# A nanobody on a helix of ribosomal protein uL29

The binder covers one face of a helix in large ribosomal subunit protein uL29 from Myxococcia, a surface where charged and polar side chains surround a small nonpolar patch. Both the structures and the effects on binding come from computational prediction, not from measurement.

Target sequence: MIAKELRTKDDKELNVLLAEARSKLFDHKIKNGIHQLVDVSQIRKTRREIARIETILRSREIAKASQAEQE

Starting nanobody (VHH): QVQLVESGGGLVQAGGSLRLSCAASGSISGIVKMGWYRQAPGKQRELVAVIYASGSTSYADSVEGRSTISSDNAKNTVYLQLSSLKPEDTAVYYCNAQLLRNTRNFQPYNYWGQGTQVTVSS

In silico complex, binder last:
Amino acid sequence: MIAKELRTKDDKELNVLLAEARSKLFDHKIKNGIHQLVDVSQIRKTRREIARIETILRSREIAKASQAEQE
Amino acid sequence: QVQLVESGGGLVQAGGSLRLSCAASGSISGIVKMGWYRQAPGKQRELVAVIYASGSTSYADSVEGRSTISSDNAKNTVYLQLSSLKPEDTAVYYCNAQLLRNTRNFQPYNYWGQGTQVTVSS
Repeated sequence: MIAKELRTKDDKELNVLLAEARSKLFDHKIKNGIHQLVDVSQIRKTRREIARIETILRSREIAKASQAEQE
Repeated sequence: QVQLVESGGGLVQAGGSLRLSCAASGSISGIVKMGWYRQAPGKQRELVAVIYASGSTSYADSVEGRSTISSDNAKNTVYLQLSSLKPEDTAVYYCNAQLLRNTRNFQPYNYWGQGTQVTVSS
């Protein structure tokens, strides 16, 4: 999912997607045996999505903290 | 409190089909994924199928092509259709759900059902 689309989602939705991506990444890492080859491109794509979501959530936390200090 | 209630297990002949259901109830703020694990005697619990909030699915190699996981989000319910059943599918099938708690960090928690026995006779 691209950053533009992710920015349309609220914090709850983003936290659900973040937890999903982390779960998928964990599942890929624990699969063993020659029948379940590690797909490096899918791992990289999932890591990028996690980073995008974390960046958006962090930016929103910073904005909230700045507003709370003014009020 | 969250409860997972499983149904649909039983005795079936090889080549037959079963549909398992799991309904989640209680105080649920977000569902990350729901799915099914199974454990045969003397073996480790293994993933069978999972459906994520996005609708993405994953299946164990042993059931791929003969199982379908689906969800009804309005009812917080997940379904597993198993077909072409084999004696090696005999196990206790457990519903699992990963849910978000409405805490300061949106901490995910895993919940397990009681298990339902599936027995496939030859």

Numbering is sequential along each chain, with no antibody scheme applied. At the start, CDR3 lies against target K12, N15 and V16, CDR1 reaches K12, A19, E20 and S23, and CDR2 meets E20, K24 and D27. Mutations are always in the binder, and each design is built on and compared with the best so far, called the working design.

## CDR1 and CDR2 around target E20

G30W with S54Y makes predicted binding weaker. Binder G30 only grazes target K12, while S54 hydrogen-bonds to E20 through both backbone and side chain. The variant has no reliable pose. A tyrosine may be too long to reproduce serine's close fit, but the tryptophan could also be responsible.

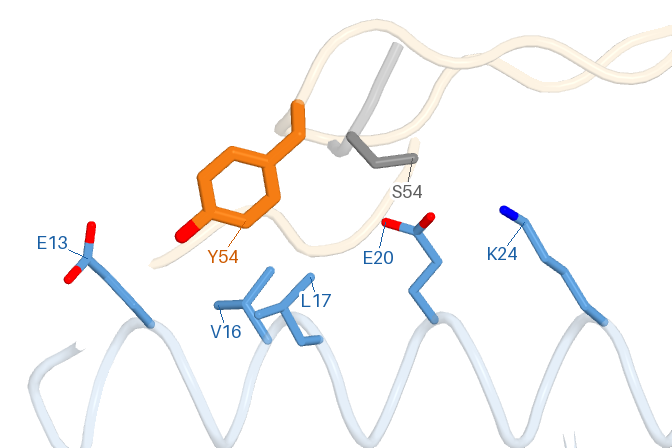
S54Y near target E13, V16, L17, E20 and K24, with the old side chain gray, the new one orange and target residues blue. Each close-up shows one of several predicted models, with close polar atoms joined by dashes; some don't hold up in repeat predictions, and the text doesn't count them.

Predicted affinity following V32G and S56P decreases sharply, and the complex cannot be placed with confidence. Glycine removes the side chain that rests on target A19 and E20. Proline removes the CDR2 hydroxyl that bonds to K24 and constrains the backbone. Either change could account for the drop.

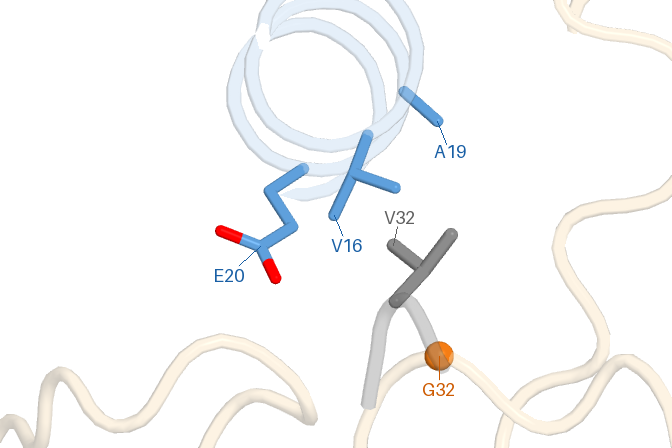
V32G beside target V16, A19 and E20.

Quick pass on Y52R: it seems to hurt modelled binding badly. The CDR2 tyrosine lies against target E20 and K24 and hydrogen-bonds to D27, whereas the arginine variant finds no dependable pose. Arginine might look suited to the two acids, but it gives up the ring and brings positive charge toward K24. This lone mutation points to Y52 as an anchor.

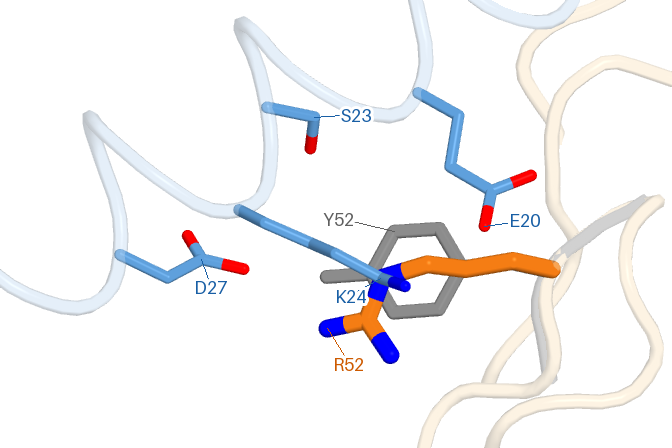
Y52R, laid onto the earlier design's pose, with target E20, S23, K24 and D27.

## CDR3 and CDR1 around target V16 and A19

The variant carrying L100P and F106G is predicted to bind far more weakly than the working design. In CDR3, L100 covers target N15 and V16, and F106 covers K12 and N15. With both changed, the pose is uncertain, plausibly because the loop loses nonpolar bulk and changes shape at once.

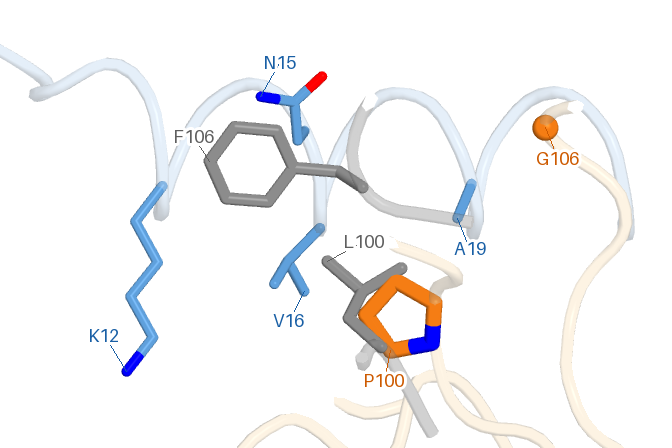
L100P and F106G near target K12, N15, V16 and A19.

In the I31Y and V32Y variant, the binder's predicted hold is much weaker, with no trustworthy pose. I31 only brushes target V16, while V32 sits on A19 and E20. Two rings may crowd this part of CDR1. Together with the glycine result, this hints that position 32 suits a compact side chain, although neither design isolates it.

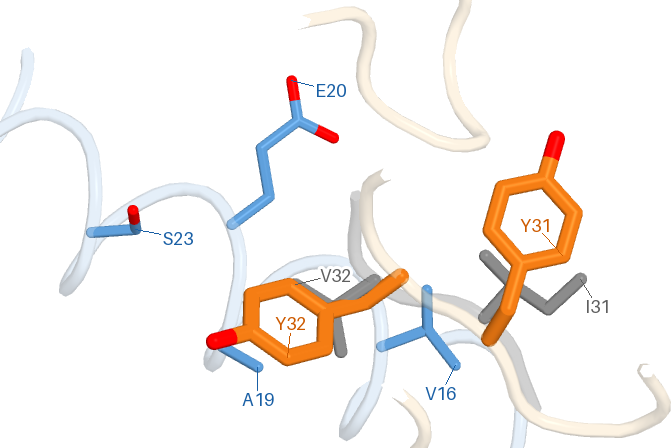
I31Y and V32Y facing target V16, A19, E20 and S23.

N102T with P108T makes predicted binding no different. Neither original CDR3 residue contacts the target consistently, and of the threonines only T108 skims it, at A19. Elsewhere, framework D61 gains contact with target H35, and binder S29 loses its backbone hydrogen bond to K12. These shifts bring no net benefit, and the starting sequence remains the working design.

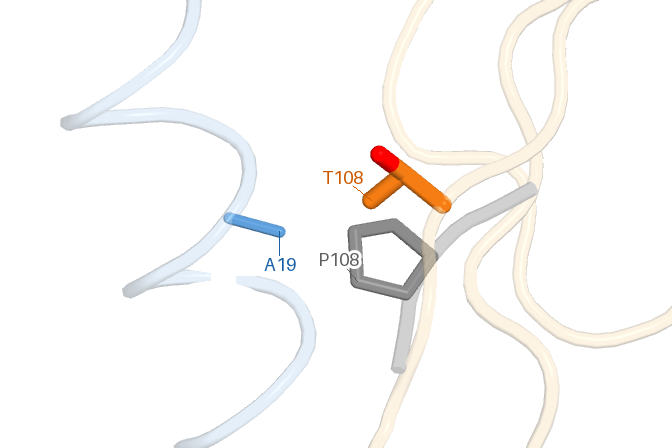
P108T next to target A19.

## The ends of the binding site

Computed affinity following S58L and T103P increases. In CDR2, S58 hardly reaches target K31, but leucine lies across D27, H28 and K31, where it can cover the carbon-rich parts of polar side chains. In CDR3, P103 makes a backbone hydrogen bond to N15 that T103 lacked. Framework L47 also settles against D27, Y52 against S23, and D61 forms a salt bridge with K31, while the bond from S29 to K12 is lost. Both mutations enter the working design.

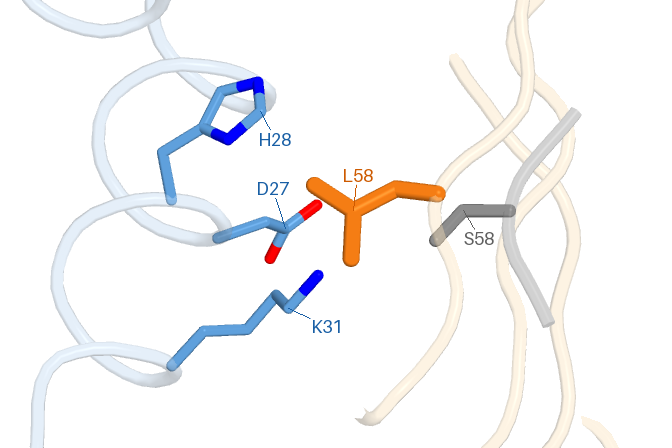
S58L with target D27, H28 and K31.

Quick pass on P103T and F106P: they seem neutral for predicted binding. The restored threonine keeps the backbone bond to target N15 and touches K12. F106, which now lies on A19 and R22, gives way to a proline against N15 and L18, and binder R104 adds a backbone bond to N15. CDR3 apparently has several workable arrangements, which suggests that L58 matters more than P103 in the previous gain. Neither mutation is kept.

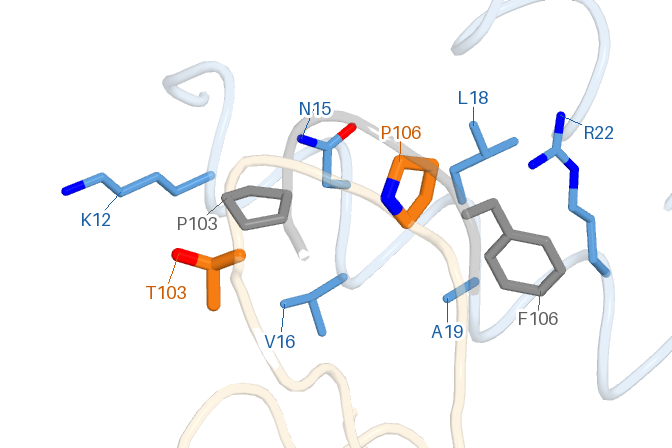
P103T and F106P along target K12, N15, V16, L18, A19 and R22.

## CDR2 and its neighbours along the helix

For the S56N and Y59Q variant, modelled binding is weaker than that of the working design. Binder S56 hydrogen-bonds to target K24, whereas asparagine only grazes E20. Y59 bonds to K31 through its backbone, and glutamine leaves just a faint contact. Since glutamine has the same backbone atoms, the tyrosine ring may help position this segment.

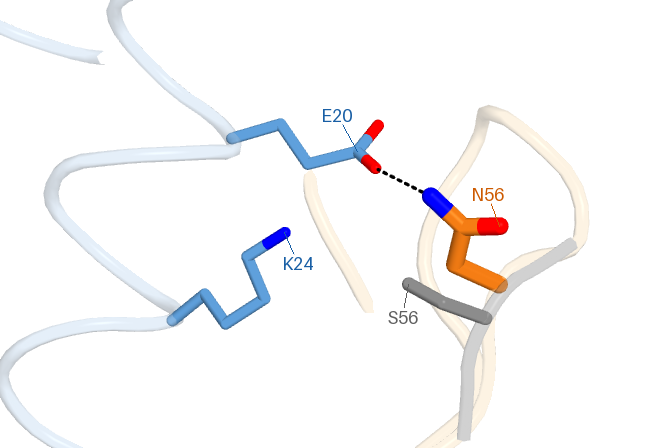
S56N near target E20 and K24.

In the S54D and S56W variant, the computed hold on the target is far weaker, and no convincing pose emerges. Aspartate replaces a hydrogen-bond donor to target E20 with a like charge, a probable source of repulsion. Tryptophan puts a bulky ring where serine bonds to K24. Their separate effects are unresolved.

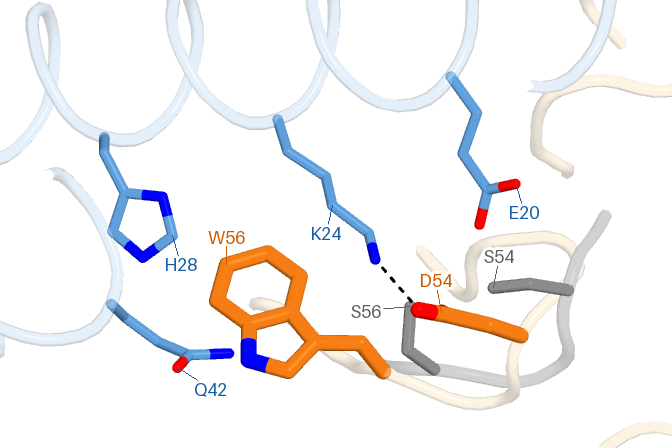
S54D and S56W with target E20, K24, H28 and Q42.

V50R with Y59Q makes predicted binding much weaker. In CDR2, V50 has only a glancing contact with target D27, and arginine forms a salt bridge there. However, binder K33 loses its own bridge to D27, L47 comes off D27, and L58 comes off H28. Q59 again lacks the backbone bond to K31. The arginine appears to displace existing partners, so its new salt bridge may cost more than it adds.

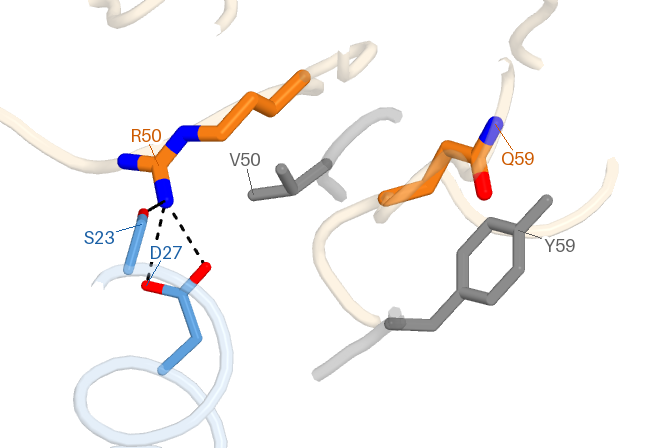
V50R and Y59Q, with target S23 and D27.

Predicted affinity following S54P and L100V falls steeply, and the pose is unreliable. Proline has neither a hydroxyl nor a backbone NH, so it cannot donate serine's hydrogen bonds to target E20. Valine shortens the CDR3 side chain that currently rests on N15. The loss at E20 is the more obvious explanation, but it is not isolated.

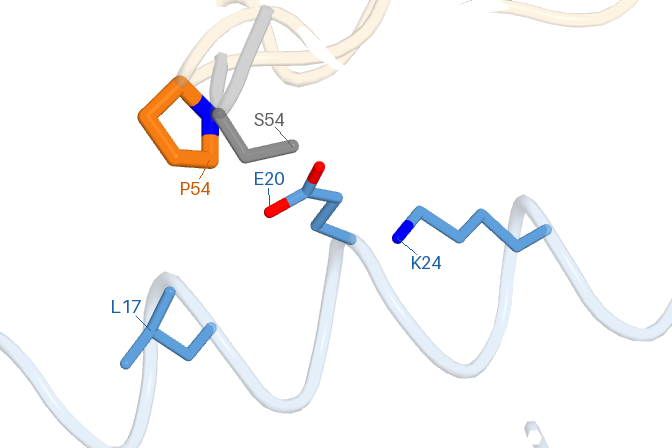
S54P beside target L17, E20 and K24.

## The loops from target K12 to D27

Quick pass on G30L and P103F: they seem to help predicted binding. G30 has no lasting contact in the working design, while leucine reaches target K12 and V16, adding nonpolar cover from CDR1. F103 gives up the backbone bond to N15 without finding a stable partner, and binder Q98 loses a hydrogen bond to S23. The contacts favor leucine as the cause, without proving it. Both mutations are carried forward.

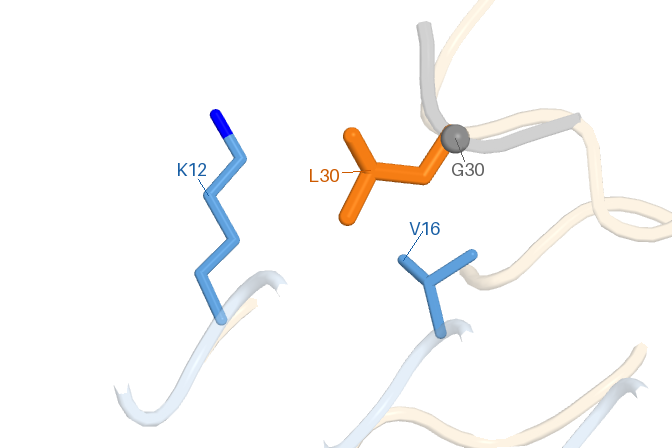
G30L with target K12 and V16.

The variant with K33L and S54T is expected to bind far more weakly than the working design, and its placement is uncertain. K33 in CDR1 lies against target S23, hydrogen-bonds to it and forms a salt bridge with D27. Leucine can make neither polar interaction. Threonine keeps a hydroxyl for E20, though its extra methyl group could disturb the fit.

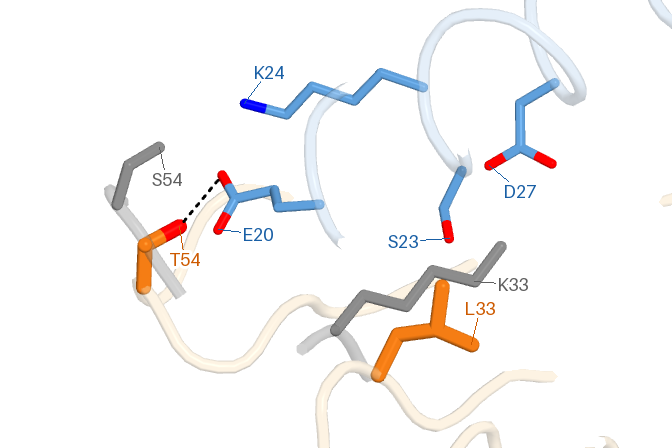
K33L and S54T facing target E20, S23, K24 and D27.

In the A53Y variant, the binder's predicted hold is stronger. Alanine contributes a backbone hydrogen bond to target E20. Tyrosine preserves that bond, spreads over E13, V16 and L17, and hydrogen-bonds to E13, while neighbouring Y52 loses contact with S23. A ring with a polar tip seems well matched to a nonpolar patch bordered by an acid. The gain belongs to this single mutation, which joins the working design.

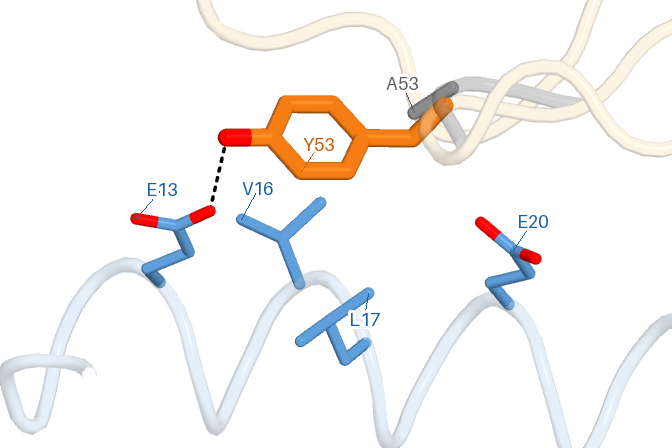
A53Y with target E13, V16, L17 and E20.

S56K leaves predicted binding about the same. Serine now hydrogen-bonds to both target E20 and K24, whereas lysine loses those bonds and sits near the like charge of K24. The contacts do not explain why this is tolerated, but the result suggests that the earlier losses involving position 56 cannot be blamed on the missing hydroxyl alone. S56 stays.

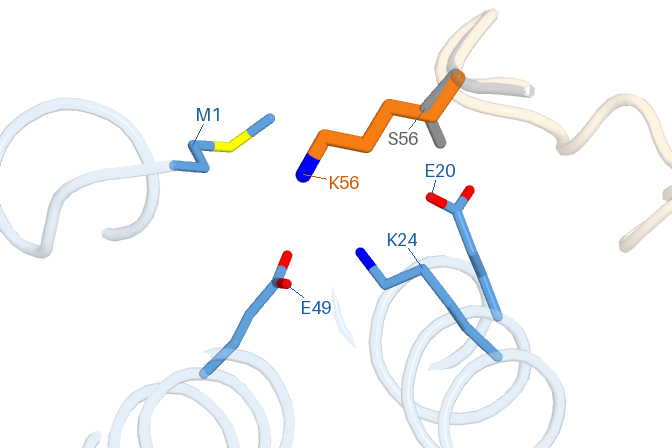
S56K with target M1, E20, K24 and E49.

## The whole interface

The best design overall carries G30L, A53Y, S58L and T103F relative to the start. It is predicted to bind far better than the starting nanobody, with a confidently modelled interface in which F103 now rests against target K12.

Final sequence: QVQLVESGGGLVQAGGSLRLSCAASGSISLIVKMGWYRQAPGKQRELVAVIYYSGSTLYADSVEGRSTISSDNAKNTVYLQLSSLKPEDTAVYYCNAQLLRNFRNFQPYNYWGQGTQVTVSS

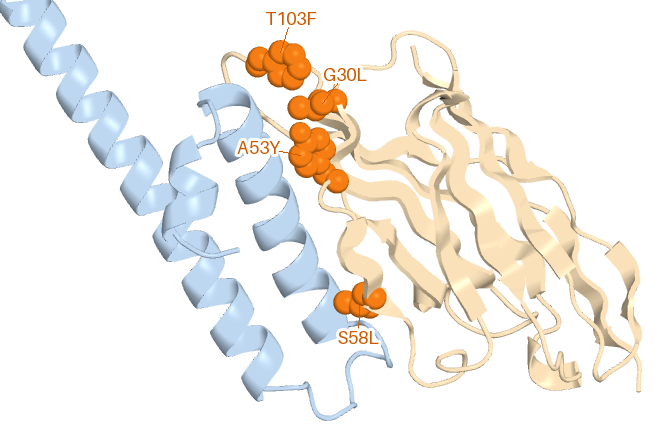
The final complex, with the target pale blue, the binder pale orange and side chains that differ from the start as orange spheres.

The predictions favor a binder that preserves the polar centre of this site and extends its coverage toward both ends. At the centre, binder Y52 spans target E20, K24 and D27, a small hydrogen-bond donor at 54 meets E20, and a positive side chain at 33 serves S23 and D27. Compact V32 covers A19 and E20. Of these, only Y52 is tested alone.

Toward target E13, V16 and L17, the predictions favor tyrosine at binder position 53, with leucines at 30 and 100 around V16. At the other end, they favor leucine at 58 across target D27, H28 and K31, supported by binder L47, Y59 and D61. Position 56 accepts lysine as well as serine, and CDR3 positions 102, 103, 106 and 108 tolerate some change.

The changes to avoid, on these predictions, are arginine at 52 and, less certainly because they come paired, arginine at 50, loss of the charge at 33, glutamine at 59, a shorter side chain at 100, and replacement of V32 or S54.